Our target is a four-helix bundle protein from Flavobacteriales: MRFTSKSDLLLPLHHIQRAIHAFFAEVNEQALQLIMHHPECEAEAQRIVRKSNSLLRQHIGTFKSTLWQTNTDSAALKKLCNDAQTDSLKLLRRIQQAAANPEAFAAARPTNKKA

Our starting binder is a nanobody, numbered sequentially along its chain rather than by an antibody scheme: DVQLQESGGGSVQAGGSLTLSCTASGLIFNIYFMGWYRQAPGKERELIATIRRRGTTSYKDSVQGRFIITRDNTGDNTKSTVTLQMNRLKPEDTAVYYCNTVNRVTFRRTWGQGTRVTVSS

The predicted pose of the binder on its target:
């Protein structure tokens, strides 16, 4: 990503914000698939989604705080995006680990008391 | 959240057919999938068929080709009905069958009350 003036930053800033949202939207979609295929992982998937939503808010907040600075450059914007992506990948790995061993969550799954 | 109403269970001879129905009402726009699980006596509950919001279906190997899951949202946009057509039933299909859904916004699962299917030799 390249910037030649401050007006050039406005279009890439919208794309970066959309990318950050997309990273955590993918986490949440994969959590839904985890619940669908492995009902015993429901509580773990819900914990992952709560963390995902919290991290999204944190990264959007950091992004907006960086916009108050008049000296933002392409390295700072790349770091913002990379930091958000790193957090999202940690959550995707956590989903993958749960899907690979759903029996580890069998004691935590809800019992069907009135089914 | 949604509420689930199941129907269609009962007893049949081996080789027979049954149709199960599950109607979701309430916040049906938020449904990610609807599906059927079953629990045979002494066994764990197992996922046997799903239909996702966008229509993709999935089946457990032991029922594929015999069971058909379909969804009908026509007529009443406050309800979503899923049907499980069970053909060529076998005694090992004897179980309590549970309708199930997950809310794509809250990630909460809702279970139906269960309906008993008995297949006699």
């Amino acid at each position: 990503m390249r910037f030649t003036s401050k007006s050039d930053l406005l279009l890439p800033l919208h794309h970066i914000q959309r990318a950050i949202h997309a990273f955590f939207a993918e986490v949440n979609e994969q959590a839904l698939q985890l619940i669908m295929h492995h009902p015993e992982c429901e509580a773990e998937a819900q914990r992952i989604v709560r963390k995902s939503n919290s991290l999204l808010r944190q990264h959007i907040g950091t992004f907006k705080s960086t916009l108050w600075q008049t000296n933002t450059d392409s390295a700072a914007l790349k770091k913002l995006c990379n930091d958000a992506q790193t957090d999202s990948l940690k959550l995707l790995r956590r989903i993958q680990q749960a899907a690979a061993n759903p029996e580890a969550f069998a004691a935590a799954r809800p019992t069907n008391k009135k089914a | 959240d949604v509420q689930l109403q199941e129907s269609g269970g009962g007893s049949v001879q081996a080789g027979g057919s049954l149709t199960l129905s599950c109607t979701a009402s309430g916040l049906i726009f938020n449904i990610y999938f609807m599906g059927w699980y079953r629990q045979a006596p002494g066994k764990e509950r197992e996922l046997i068929a799903t239909i996702r919001r966008r229509g993709t279906t999935s089946y457990k190997d032991s029922v594929q080709g015999r069971f058909i899951i379909t969804r009908d949202n026509t007529g009443d946009n406050t309800k979503s009905t899923v049907t499980l057509q069970m053909n060529r039933l076998k005694p090992e299909d004897t179980a309590v069958y549970y309708c199930n859904t997950v809310n794509r916004v809250t990630f909460r699962r809702t279970w139906g009350q269960g309906t008993r299917v008995t297949v006699s030799s």

The site is mostly helical. On the target, nonpolar L32, I35, M36 and V49 lie alongside two acidic residues, E29 and E42, and a loop proline, P39. From the binder, Y32 and R52 make polar contacts with the target's E29, F33 rests on its M36, and the CDR3 loop reaches its I35. The structures here are computed, and so are the binding outcomes drawn from them; nothing is measured.

We begin with V102L, in CDR3. Against the target, this substitution makes for a better predicted binder. Valine touches only the target's I35, while the longer leucine also reaches L32. Covering more nonpolar surface probably outweighs a lost contact between binder Y37 and target P39. This mutant becomes the running best.

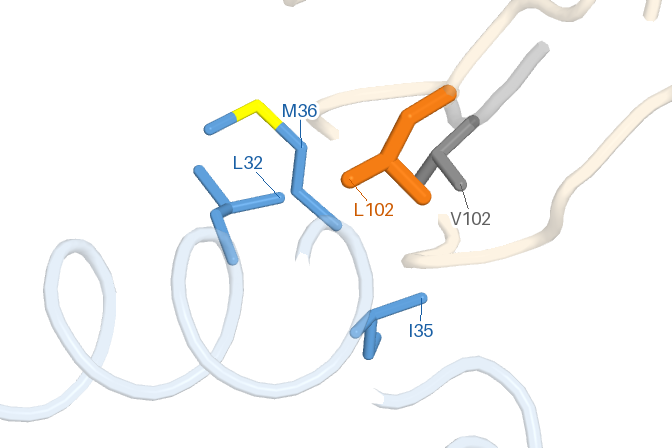
V102L beside the target's L32, I35 and M36, with the old side chain gray, the new one orange and target residues blue. Only one of the repeated predictions is pictured each time, with dashes for its possible hydrogen bonds; some don't hold up in repeat predictions, and the text doesn't count them.

Next come Y32H and R109K. It seems that this pair, placed in the running best, is highly unfavorable to predicted binding. The tyrosine hydrogen-bonds to the target's E29 and Q33, and the arginine to the backbone of its I35. Shorter replacements may miss those partners, but the mutant has no reliable pose, and we cannot separate the two effects.

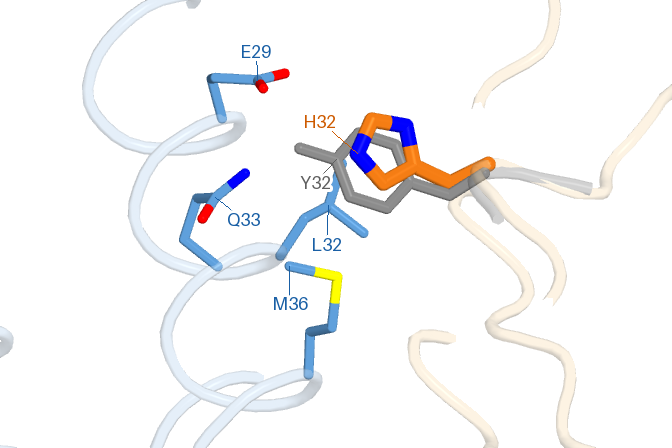
Y32H laid onto the earlier design's pose, near the target's E29, L32, Q33 and M36.

Incorporating L102F and R104L is expected to reduce affinity sharply. In the running best, leucine 102 sits against the target's L32 and I35, and arginine 104 just grazes L32. The mutant cannot be placed with confidence. A bulky ring or a missing charge could be responsible, and we keep neither substitution.

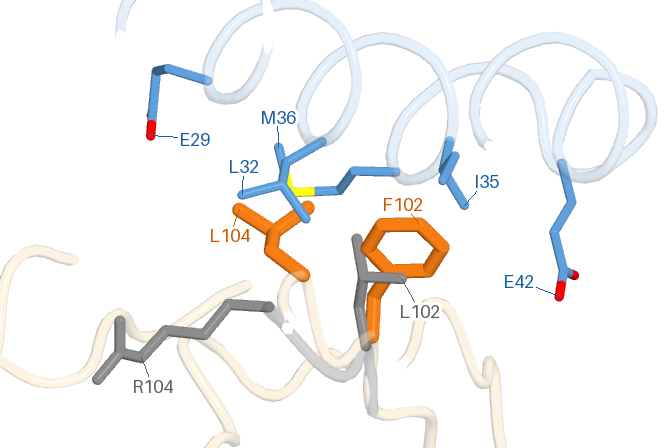
L102F and R104L laid onto the earlier design's pose, with the target's E29, L32, I35, M36 and E42.

With T57I, in CDR2, the binder is predicted to bind the target no differently. Neither threonine nor isoleucine makes a lasting contact there, so the running best stands.

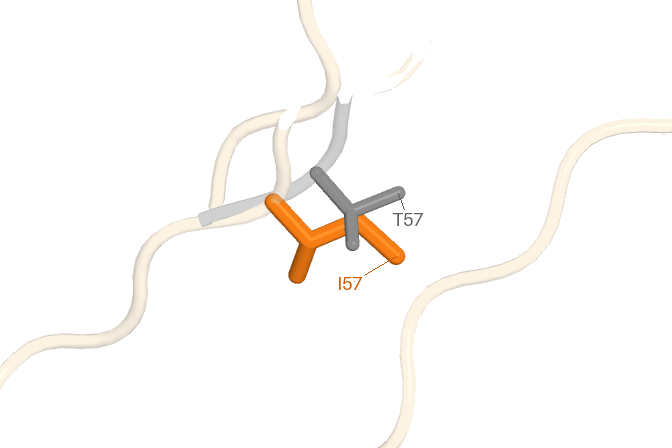
T57I, with no target residue close enough to draw.

As a result of R52K and N103W, much predicted affinity is lost. Arginine 52 forms a salt bridge with the target's E29, and asparagine 103 only brushes its L32. No dependable pose emerges for the mutant. Lysine might miss the bridge, or tryptophan might be too large to accommodate.

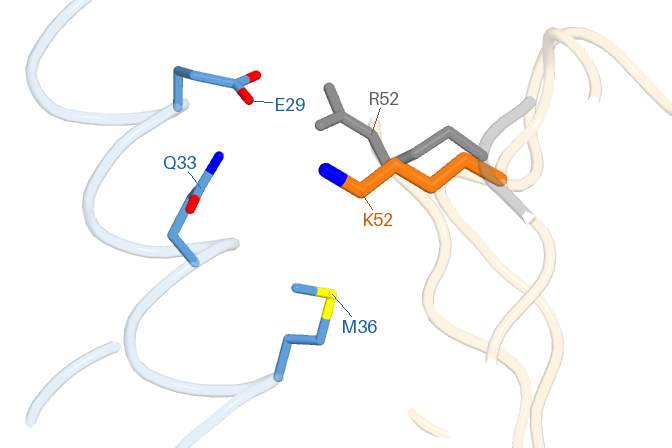
R52K near the target's E29, Q33 and M36.

Now take R54N and S58I, both in CDR2. The likely effect is that binding gets much stronger. Position 54 makes no stable contact either way, but isoleucine 58 meets the target's M36 and H37, which serine did not. The pose shifts: binder T50 and R52 settle on target M36, and binder F33 on target I35, while a few contacts go, including that of binder L102 with target L32. Better burial of the methionine is a plausible explanation, though neither substitution is tested alone. Both enter the running best.

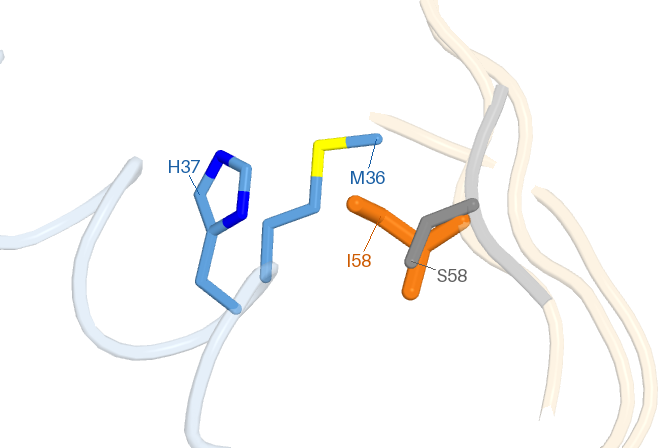
S58I with the target's M36 and H37, the old binder laid onto the new pose.

Then we try T57I with R109S. Against the target, this makes for a better binder in the prediction. Position 57 still makes no steady contact. At 109, arginine's salt bridge to the target's E42 gives way to hydrogen bonds from serine and its backbone to the same residue. Binder L102 regains target L32, and the framework's Y37 and L47 engage target M36, although two other packing contacts loosen. Since T57I was neutral earlier, the compact serine is the likelier cause. We carry both forward.

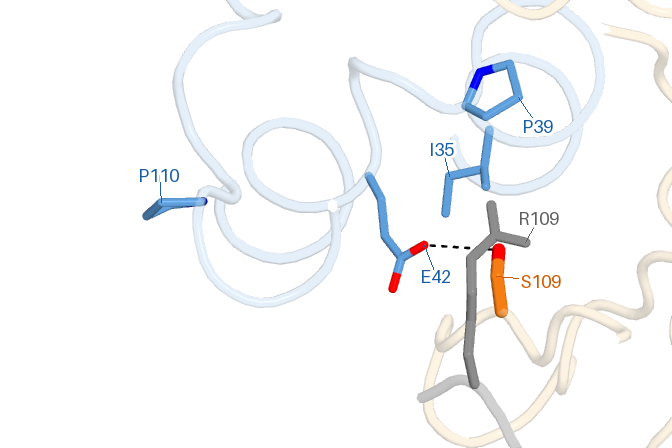
R109S among the target's I35, P39, E42 and P110.

The pair L102T and R108F seems unfavorable to predicted binding. Threonine keeps the target's I35 but loses L32, much like the original valine. Phenylalanine 108 touches the target's K113, whereas arginine skimmed its E42 and Q46. The smaller, more polar residue at 102 may account for the drop, but it is not isolated here.

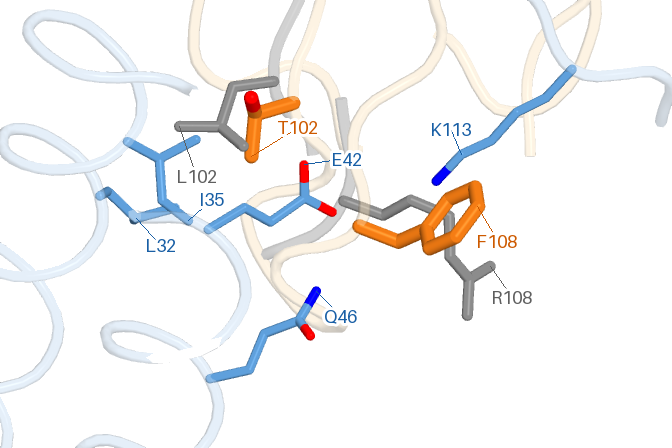
R108F and L102T with the target's L32, I35, E42, Q46 and K113.

Incorporating L102Y is predicted to reduce affinity. Tyrosine keeps the target's L32 and I35 and even adds a hydrogen bond to E42. But the pose moves, and binder Y37, L47 and T50 lose their contacts with target M36, while others form. The ring may be too large to preserve the surrounding fit, so we keep leucine.

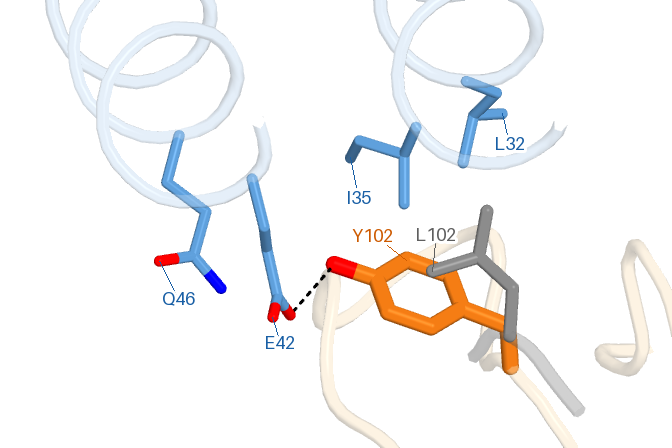
L102Y with the target's L32, I35, E42 and Q46.

With Y32N and I58V, the binder is expected to bind the target worse. Asparagine still touches the target's L32 but loses tyrosine's hydrogen bonds to E29 and Q33. At 58, either side chain now only grazes the target's M36 and H37. That points tentatively to the lost reach of tyrosine.

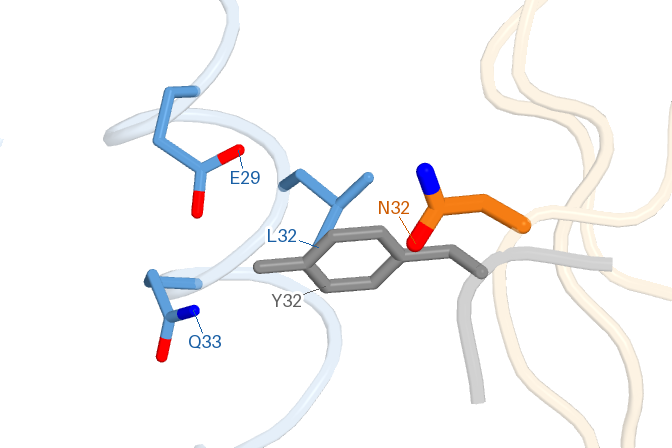
Y32N beside the target's E29, L32 and Q33.

As a result of F107Y, predicted affinity is neither gained nor lost. Phenylalanine lies across the target's N28, A31, L32, I35 and V49, with a backbone hydrogen bond to Q46. Tyrosine preserves all of this except A31, and its hydroxyl finds no new partner. Phenylalanine stays.

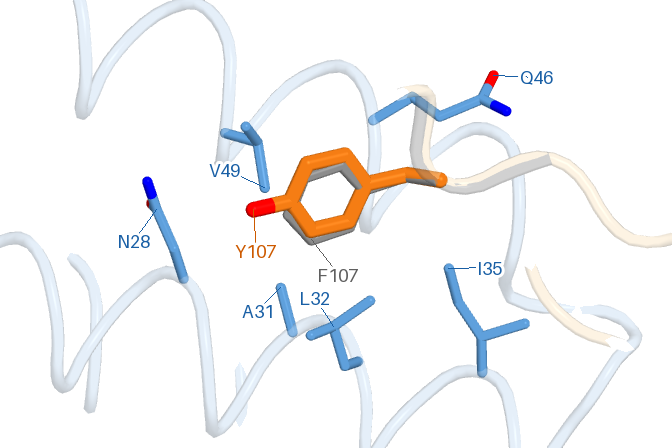
F107Y against the target's N28, A31, L32, I35, Q46 and V49.

The likely effect of R104L alone is that binding gets much weaker. Arginine leans on the target's L32, and leucine makes no steady contact. One lost contact hardly explains so large a drop; arginine may also support the loop's shape or complement the acidic surface nearby. This substitution could also account for the earlier loss alongside L102F.

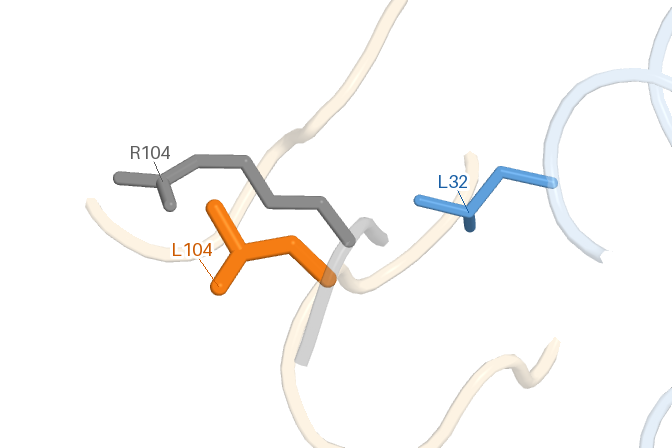
R104L near the target's L32.

Against the target, F33N with R52K makes for an essentially unchanged predicted binder. Both new side chains still touch the target's M36, but the salt bridge to its E29 disappears. So that bridge looks dispensable in this setting, which casts some suspicion on N103W in the earlier pairing. The running best stands.

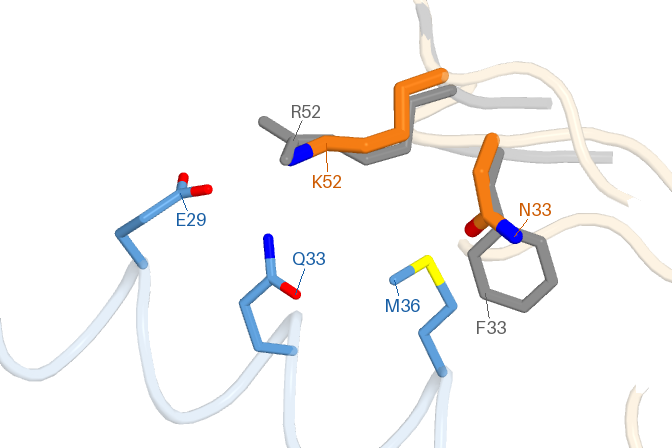
R52K and F33N with the target's E29, Q33 and M36.

It seems that N30R, in CDR1, is inconsequential for predicted binding. Neither side chain holds a contact with the target, so the added charge has no evident partner, and we leave it out.

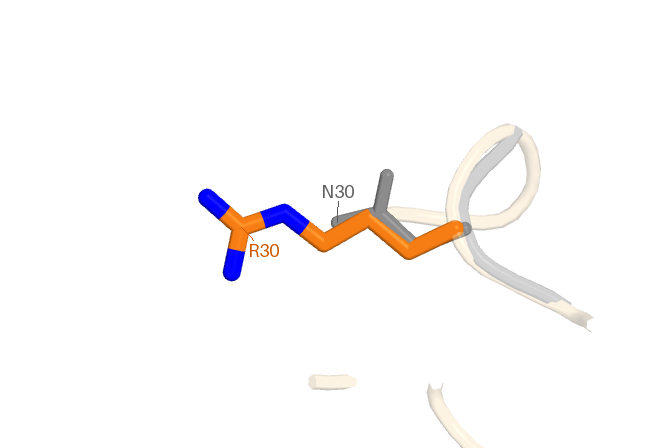
N30R, with no target residue near enough to show.

Incorporating L102I and F107V is expected to reduce affinity. Isoleucine keeps leucine's partners, the target's L32 and I35. Valine keeps the backbone hydrogen bond to the target's Q46, but no longer covers N28, A31 or I35. Losing the broad ring is the more plausible cause, though the substitutions come together.

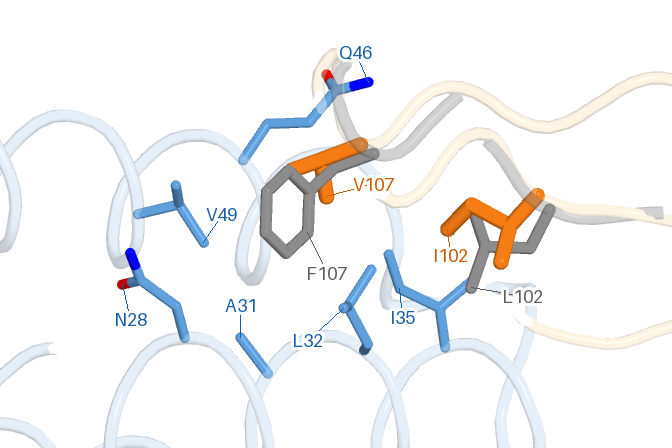
F107V and L102I with the target's N28, A31, L32, I35, Q46 and V49.

With R104H and F107W, the binder is predicted to bind the target far worse. Tryptophan retains phenylalanine's contacts, but histidine leaves the target's L32. Binder Y32 also loses target E29, and binder L102 loses target L32. The result echoes R104L, although tryptophan's bulk may contribute.

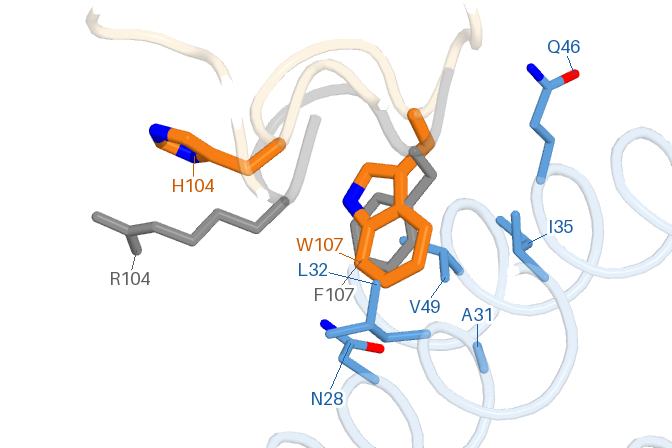
F107W and R104H with the target's N28, A31, L32, I35, Q46 and V49.

The best design overall carries R54N, T57I, S58I, V102L and R109S. It has a confidently modelled interface and is predicted to bind far better than the start: DVQLQESGGGSVQAGGSLTLSCTASGLIFNIYFMGWYRQAPGKERELIATIRRNGTIIYKDSVQGRFIITRDNTGDNTKSTVTLQMNRLKPEDTAVYYCNTLNRVTFRSTWGQGTRVTVSS

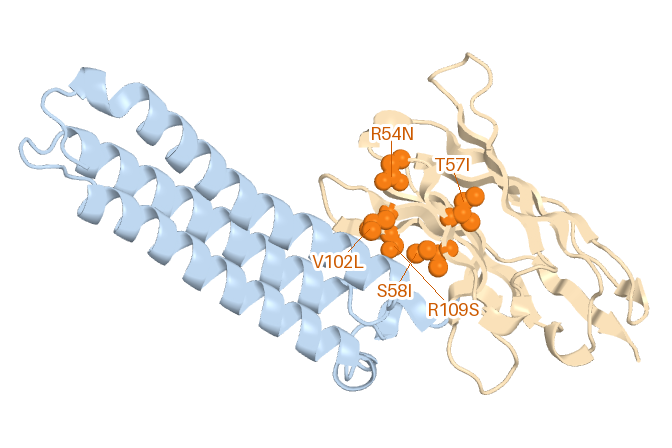
The final complex, target pale blue and binder pale orange, with side chains that differ from the start as orange spheres.

So what does this target want? The predictions favor covering its nonpolar L32, I35 and M36. On the binder, that means a medium-sized leucine at 102 and a broad ring at 107, either phenylalanine or tyrosine. Binder positions 33, 37, 47, 50 and 52 gather around the target's M36, with isoleucine 58 at the edge. For the polar rim, the predictions favor tyrosine at 32, reaching the target's E29 and Q33, and serine at 109, hydrogen-bonding to its E42.

They argue most strongly against replacing the binder's R104, modest as its contact looks. They also disfavor valine or tyrosine at 102 and, less certainly, smaller side chains at 32 and 107. Single substitutions at 30 and 57, which make no steady contact with the target, bring no predicted gain.